# Nanobody substitutions against a bacterial DUF2283 protein

A glutamate on one strand of the target, a bacterial DUF2283 domain-containing protein, lies where the starting nanobody's CDR2 and CDR3 meet. Around it, hydrophobic side chains mingle with other acidic ones. All structures and binding effects described here are computed, and none has been measured.

Target sequence: MKVKYDKEQDIVYVSFSDEPVYESDEEKPGMILDYSASGRIVGIEMLKASEQLENPSKVEYEIA

Starting nanobody: QWQLVESGGGLVQAGGSLRLSCTASGFTFRDGGMGWYRQTAGNEREWVAFIYARGAQVYADSVKGRFTISRDNAKNTVYLQMNSLKPEDTAVYYCATGWNLARGMDSWGQGTPVTVSS

Structure prediction before any mutation:
């Protein structure tokens, strides 16, 4: 799982797979789910991340 | 072998409209998305709009409400309808392909210049 913040486009991307993107849906404004042909989620794109997150440049990861 | 050919650029007065076209060969739009970027002299390319393989559309804030991206899969063509043009829209407009906006673009057209006079 990869997390990238593209500061120029203001996009946070969570990538689960390098598979081709077959279909994408904007589930809420600025929140796009990307799907493979098999229906698995390949990534999540958050547009305007600085307007939706307190700090798009910081990720805290916890394993419970 | 992929090729992207843009057309429709030109000179227009502020408040006017232009429609850009980009035709792809060597693949179908079902396999990926298409986007428009623009570049002014001495600057990096700026994202303008992107349309996903199945039709979802997203826009940069600077053009939202004025520009509309659409695709015609039968013609392998993506369009950018640009309305209410402003002098700051002056740029070379590039068509590009990619799986999604976040992964970035794999291929680029040669660009079509757009000049908006005040």
């Amino acid at each position: 799982m990869k997390v990238k913040y593209d500061k120029e486009q203001d996009i946070v991307y969570v990538s689960f797979s390098d598979e081709p993107v077959y279909e994408s849906d904007e589930e809420k404004p600025g929140m796009i789910l990307d799907y493979s042909a098999s229906g698995r989620i390949v990534g999540i794109e958050m547009l305007k991340a600085s307007e939706q997150l307190e700090n798009p440049s910081k990720v805290e990861y916890e394993i419970a | 072998q992929w090729q992207l050919v843009e057309s429709g650029g030109g000179l227009v007065q502020a408040g006017g409209s232009l429609r850009l076209s980009c035709t792809a060969s060597g693949f179908t739009f079902r396999d990926g998305g298409m986007g428009w970027y623009r570049q002014t002299a001495g600057n990096e390319r700026e994202w303008v709009a992107f349309i996903y393989a199945r039709g979802a559309q997203v826009y940069a804030d600077s053009v939202k409400g004025r520009f509309t991206i659409s695709r015609d899969n039968a013609k392998n063509t993506v369009y950018l309808q640009m309305n209410s043009l402003k002098p700051e829209d002056t740029a070379v407009y590039y068509c590009a392909t990619g799986w999604n906006l976040a992964r970035g673009m794999d291929s680029w057209g040669q660009g079509t210049p757009v000049t908006v006079s005040s």

Residues are numbered sequentially along each chain, without an antibody numbering scheme. Each design is built on and compared with the reference, the best design up to that point.

## Arginine 30 to serine and glutamine 57 to isoleucine

In the starting binder, Arg30 of CDR1 has no lasting contact with the target, and Gln57 of CDR2 only grazes target Glu26. Predicted binding is much stronger with the pair of substitutions, and this design becomes the reference.

Ser30 and Ile57 engage the target no more than their predecessors do. In the binder's framework, however, Glu44 now meets target Glu8, and Trp47 rests against target Gln9 and Leu47. The nanobody may sit differently, but local contacts do not explain the gain, and neither substitution can be credited alone.

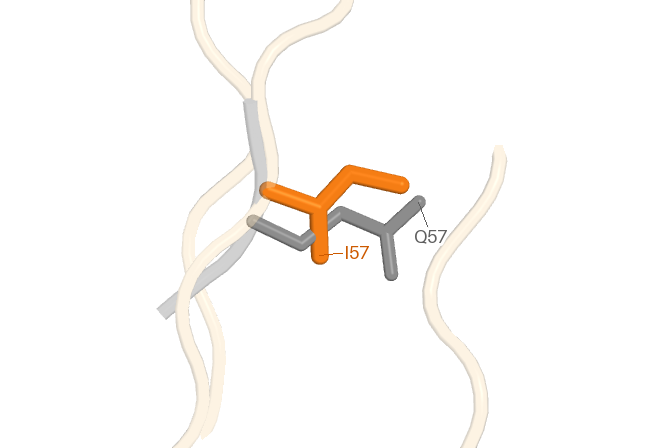
Glutamine 57 to isoleucine, with the old side chain gray and the new one orange; target residues, blue in close-ups, are too distant to appear here. Dashes in these pictures mark polar contacts in a single prediction; the description keeps to bonds found in a majority of the models.

## Arginine 54 to valine, valine 58 to tyrosine and leucine 101 to lysine

Binder Arg54 lies against target Tyr22 and Glu23, and Val58 against target Leu47. In CDR3, Leu101 touches target Ile11 and hydrogen bonds through its backbone to the central glutamate, Glu45. The combination is expected to hurt badly and is dropped.

No reliable binding pose emerges. A charged lysine beside Ile11 or a bulky tyrosine beside Leu47 could be responsible, though their effects cannot be separated.

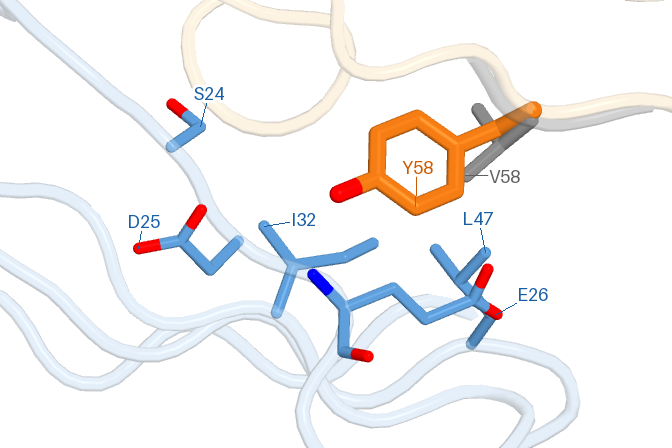
Valine 58 to tyrosine, overlaid on the reference pose near target Ser24, Glu26, Ile32 and Leu47.

## Tryptophan 99 to phenylalanine

Trp99 in CDR3 covers Pro20 and Val21 in a target loop. The phenylalanine design is a far poorer predicted binder, so tryptophan stays.

Phe99 reaches the same residues, and binder Tyr37 even gains a hydrogen bond to target Gln9. The contacts alone therefore leave the loss unexplained, although the smaller ring plausibly buries less of this nonpolar patch.

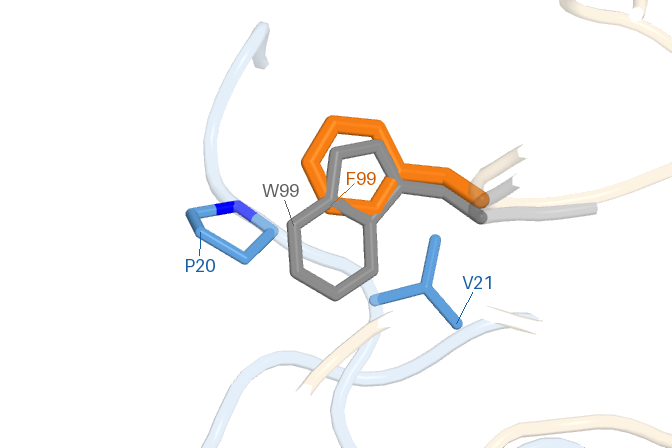
Tryptophan 99 to phenylalanine beside target Pro20 and Val21.

## Arginine 54 to glutamine

Here the CDR2 arginine resting on target Tyr22 and Glu23 is replaced on its own. The predicted effect is positive, and Gln54 enters the reference.

Glutamine keeps those contacts, while the backbones of binder Gln54 and Ala56 now hydrogen bond to the backbone of target Ser24. Framework Arg45 and Trp47 also gain backbone bonds to target Gln9. A shorter side chain may let CDR2 settle against the target strand, outweighing any attraction between arginine and Glu23.

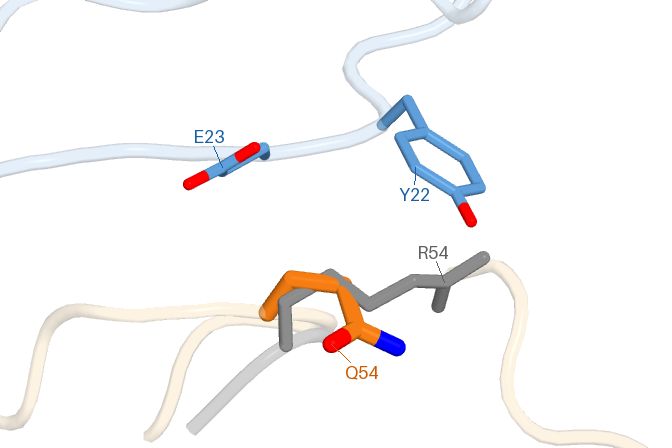
Arginine 54 to glutamine beside target Tyr22 and Glu23.

## Alanine 102 to lysine

Ala102 in CDR3 nestles against target Tyr13 and Glu45, with its backbone hydrogen bonded to target Lys4 and Glu45. With lysine, the design is expected to be a much weaker binder, and the reference stands.

The complex cannot be modelled with confidence. Although lysine could complement Glu45 in charge, the close backbone approach probably leaves little room for a long side chain.

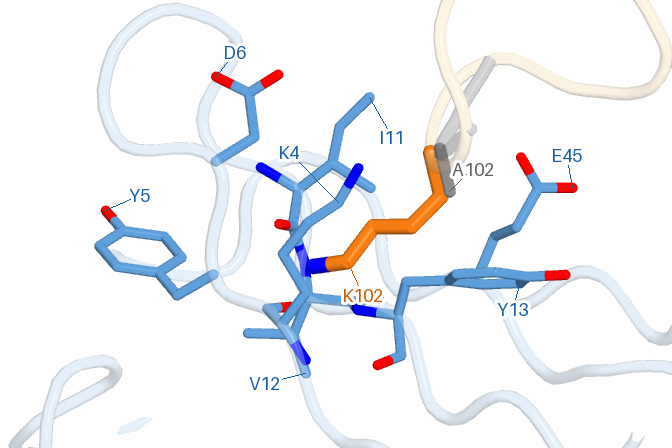
Alanine 102 to lysine, overlaid on the reference pose among target Lys4, Asp6, Ile11, Tyr13 and Glu45.

## Tyrosine 52 to histidine

Tyr52 in CDR2 lies across target Ser24, Ile32 and Glu45 and hydrogen bonds to the glutamate. Predicted binding is far weaker with histidine, which is not kept.

His52 still touches Ser24 and Ile32 and bonds to Ser24, but it no longer reaches Glu45. Binder Ala56 picks up target Asp25, while the framework bonds to target Gln9 disappear, as does the bond from binder Asn100 to target Tyr13. Tyrosine's longer reach to the carboxylate seems to help position the wider interface.

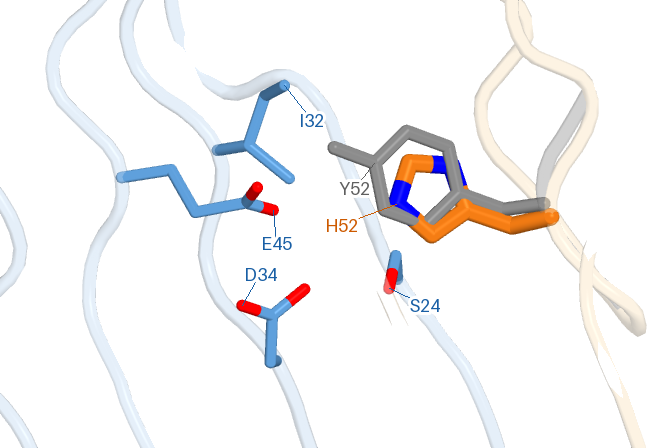
Tyrosine 52 to histidine with target Ser24, Ile32, Asp34 and Glu45.

## Alanine 102 to tyrosine

This substitution puts an aromatic ring on the CDR3 residue that contacts target Lys4, Tyr13 and Glu45. Its predicted effect is strongly negative, and alanine remains.

There is no dependable pose to inspect. Since lysine and tyrosine differ in chemistry yet fare alike, size is the likeliest shared problem.

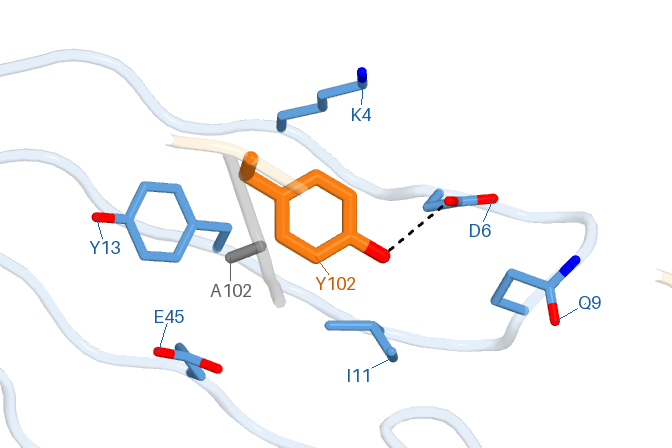
Alanine 102 to tyrosine near target Lys4, Ile11, Tyr13 and Glu45.

## Leucine 101 to aspartate

In the current reference, binder Leu101 leans on target Leu47 and keeps its backbone bond to target Glu45. Aspartate is expected to hurt greatly and is set aside.

The binder's placement becomes uncertain. Aspartate removes hydrophobic surface and brings a negative charge near Glu45, and either change could unsettle this part of CDR3.

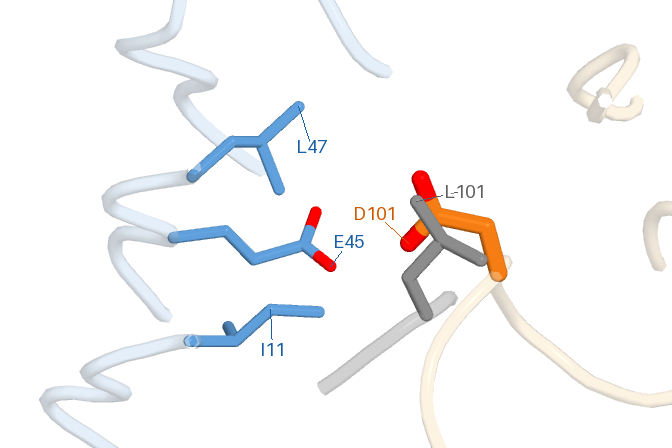
Leucine 101 to aspartate, overlaid on the reference pose beside target Ile11, Glu45 and Leu47.

## Glutamine 54 to phenylalanine, tryptophan 99 to phenylalanine and arginine 103 to alanine

Binder Gln54 follows the target strand from Tyr22 to Ser24, and Trp99 covers target Pro20 and Val21. Arg103 in CDR3 lies against target Tyr13 and Asp18, hydrogen bonding to Tyr13 and the backbone of Ser17 and Glu19. The result is a much poorer predicted binder, leaving the reference unchanged.

No trustworthy pose is available. Phe99 is already costly alone, and alanine cannot supply arginine's side-chain hydrogen bonds, but each substitution's share is unknown.

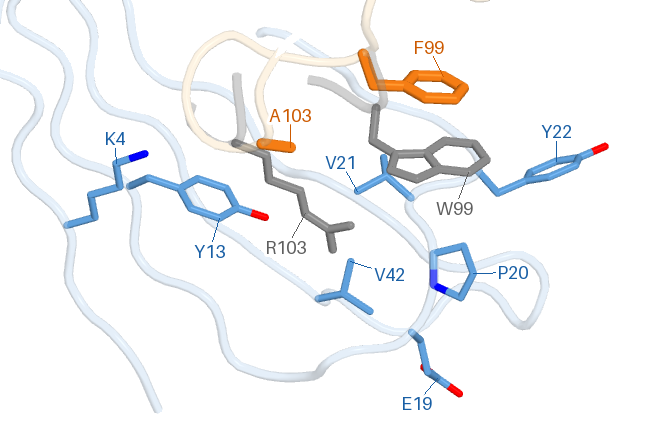
Arginine 103 to alanine and tryptophan 99 to phenylalanine near target Tyr13, Glu19, Pro20 and Val21.

## Glycine 32 to tyrosine, glutamine 54 to glycine and alanine 56 to leucine

Gly32 in CDR1 makes no persistent target contact. In CDR2, Gln54 touches target Tyr22 and Glu23, and both it and Ala56 pair with the backbone of target Ser24. Together the substitutions are expected to help, and all three pass into the reference.

Leu56 spreads over target Ser24, Glu26 and Ile32, whereas Gly54 only skims the strand and binder Tyr32 finds no steady partner. Binder Leu101 regains target Ile11, and Arg103 trades its bond to target Tyr13 for one to the Asp18 backbone. The framework bonds to target Gln9 are lost. Added burial by leucine may outweigh the losses, though no design isolates it.

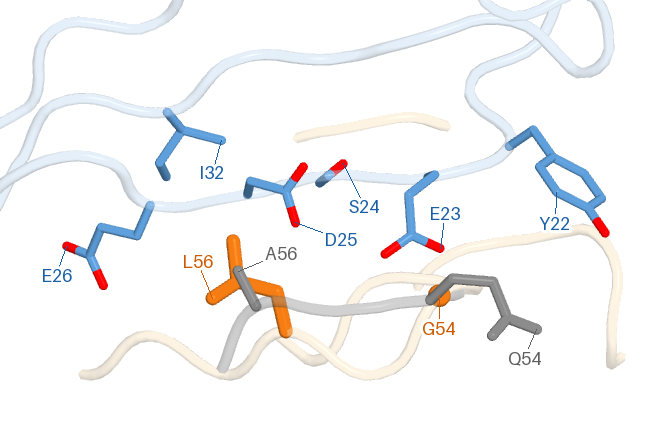
Alanine 56 to leucine and glutamine 54 to glycine along target Tyr22 through Glu26, with Ile32.

## Glycine 54 to lysine, tryptophan 99 to arginine and asparagine 100 to serine

Binder Gly54 brushes target Tyr22 and Glu23, while Trp99 sits on target Pro20 and Val21. Asn100 in CDR3 hydrogen bonds to target Tyr13 and Asp34 and touches Glu45. Predicted binding is much weaker, and none of the substitutions is retained.

Lys54 makes fuller contact with Tyr22 and Glu23, and Arg99 touches Val21 and bonds to its backbone. Ser100, however, loses asparagine's hydrogen bonds, and binder Tyr52 no longer rests against Glu45. Serine may be too short to bridge Tyr13 and Asp34, compounding the removal of tryptophan.

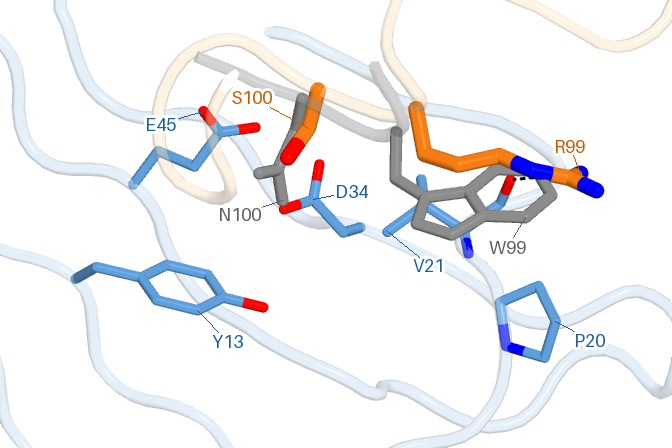
Asparagine 100 to serine and tryptophan 99 to arginine with target Tyr13, Pro20, Val21, Asp34 and Glu45.

## Tyrosine 52 to asparagine, valine 58 to leucine and asparagine 100 to glycine

Binder Tyr52 bonds to target Glu45, and Asn100 to target Tyr13 and Asp34. Binder Val58 now has only glancing contact with target Glu26, Ile32 and Leu47. This design is expected to be a far weaker binder and goes no further.

Its pose is unresolved. Shortening both hydrogen-bonding side chains probably dismantles the polar network around Glu45, while the effect of Leu58 remains unclear.

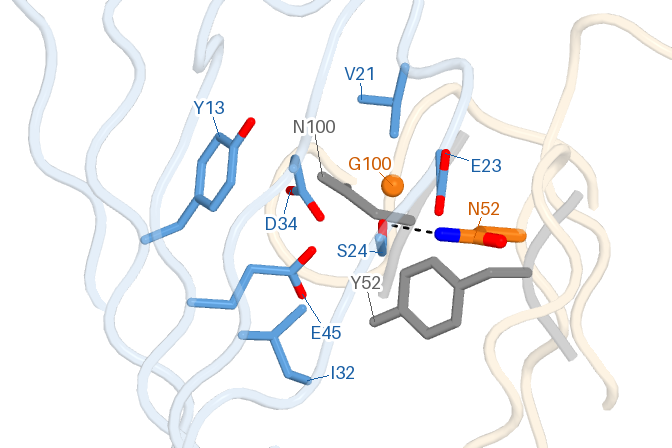
Tyrosine 52 to asparagine and asparagine 100 to glycine near target Tyr13, Ser24, Ile32, Asp34 and Glu45.

## Leucine 101 to tryptophan

Binder Leu101 now contacts target Ile11, with its backbone bonded to target Gln9 and Glu45. Tryptophan has a large negative predicted effect, so leucine stays.

No convincing arrangement of the complex results. Hydrophobicity alone appears insufficient: taken with the aspartate design, this suggests a space suited to a nonpolar side chain of moderate size.

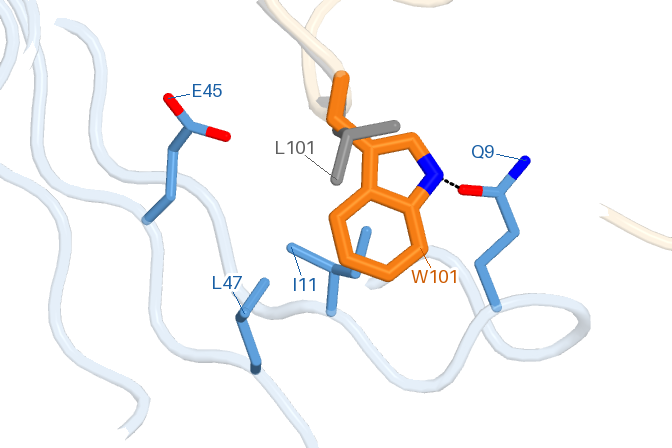
Leucine 101 to tryptophan among target Gln9, Ile11, Glu45 and Leu47.

## Tryptophan 99 to arginine

The binder's indole over target Pro20 and Val21 gives way to a flexible, charged side chain. This is a poorer predicted binder, and the reference keeps Trp99.

Arg99 holds on to Pro20 but loses Val21, and binder Arg103 loses its bond to the backbone of target Asp18. Neither arginine nor phenylalanine seems to match tryptophan's broad nonpolar face. Arginine's penalty is the smaller, although the two are judged against different references.

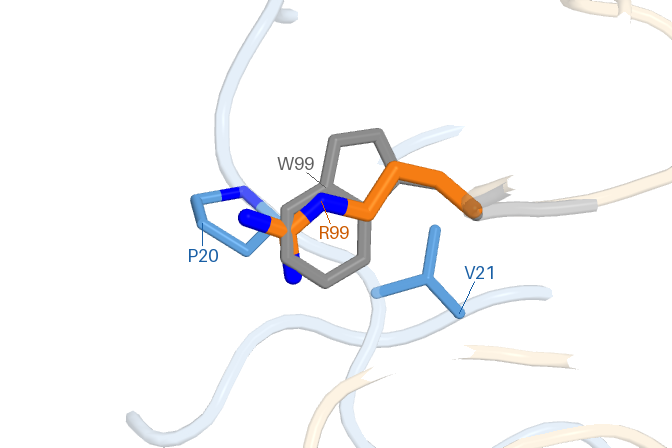
Tryptophan 99 to arginine beside target Pro20 and Val21.

## Glycine 54 to tyrosine and asparagine 100 to arginine

Binder Gly54 lightly touches target Tyr22 and Glu23, and Asn100 links target Tyr13 and Asp34. Enlarging both is expected to hurt severely, and the reference holds.

The modelled placement is unreliable. Arginine might suit the charges of target Asp34 and Glu45 yet be too long to fit between them, and a cost from Tyr54 cannot be excluded.

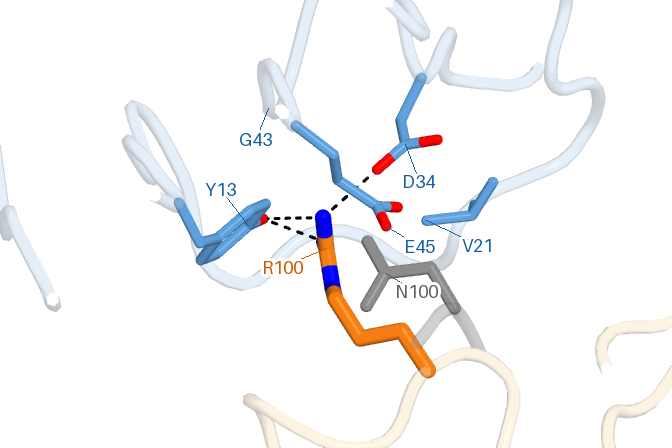
Asparagine 100 to arginine near target Tyr13, Val21, Asp34 and Glu45.

## Valine 58 to phenylalanine and leucine 101 to tryptophan

Binder Val58 sits at the fringe of target Glu26, Ile32 and Leu47, while Leu101 engages target Gln9, Ile11 and Glu45. Predicted binding is far weaker with the two aromatics, and neither is adopted.

Again the pose is uncertain. Trp101 produces a large loss by itself, so this design says little about Phe58.

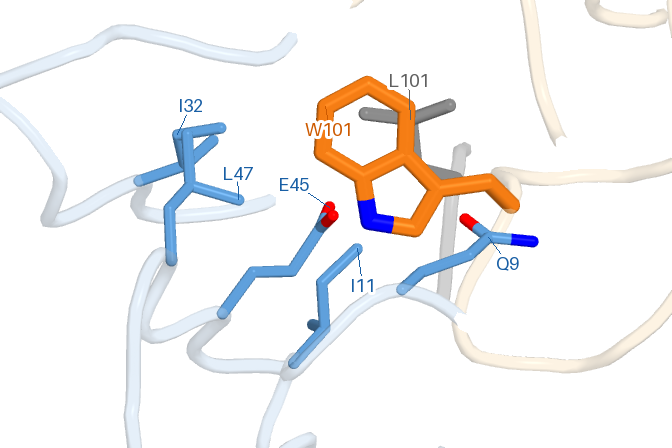
Leucine 101 to tryptophan with target Gln9, Ile11, Ile32, Glu45 and Leu47.

## The substitutions carried forward

The best design overall combines arginine 30 to serine, glycine 32 to tyrosine, arginine 54 to glycine, alanine 56 to leucine and glutamine 57 to isoleucine. It is expected to be a much stronger binder than the start, and its interface is modelled with confidence.

Final nanobody: QWQLVESGGGLVQAGGSLRLSCTASGFTFSDYGMGWYRQTAGNEREWVAFIYAGGLIVYADSVKGRFTISRDNAKNTVYLQMNSLKPEDTAVYYCATGWNLARGMDSWGQGTPVTVSS

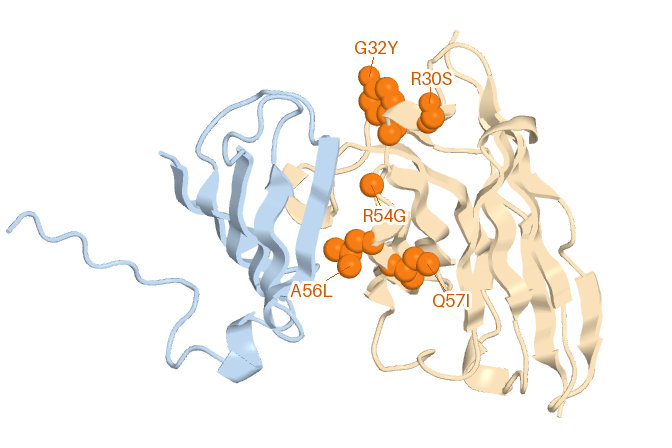
The whole final complex, with the target pale blue, the binder pale orange and side chains that differ from the start as orange spheres.

## What this target wants from a binder

The predictions favor a binder that surrounds target Glu45 with hydrogen bonds, from the Tyr52 hydroxyl and the backbone at positions 101 and 102. That arrangement appears to need a medium-sized hydrophobic residue at 101 and a very small one at 102, here leucine and alanine. Binder Trp99 provides the preferred cover for target Pro20 and Val21. Binder Asn100 bridges target Tyr13 and Asp34, and Arg103 bonds to the target loop's backbone. Both look worth keeping, although they are replaced only in combinations.

CDR2 offers more freedom away from Tyr52. Glutamine is favored over arginine at 54, and glycine is accommodated there alongside Tyr32 and a Leu56 that reaches target Ile32. Ser30 and Ile57 are favored as a pair, for reasons their own contacts do not reveal.

The predictions argue against bulk at 102, charge or a large ring at 101, and smaller aromatics at 52 or 99. Although the site is acidic, no design that adds lysine or arginine improves predicted binding, which suggests that close fit and hydrogen-bond geometry matter more here than added positive charge.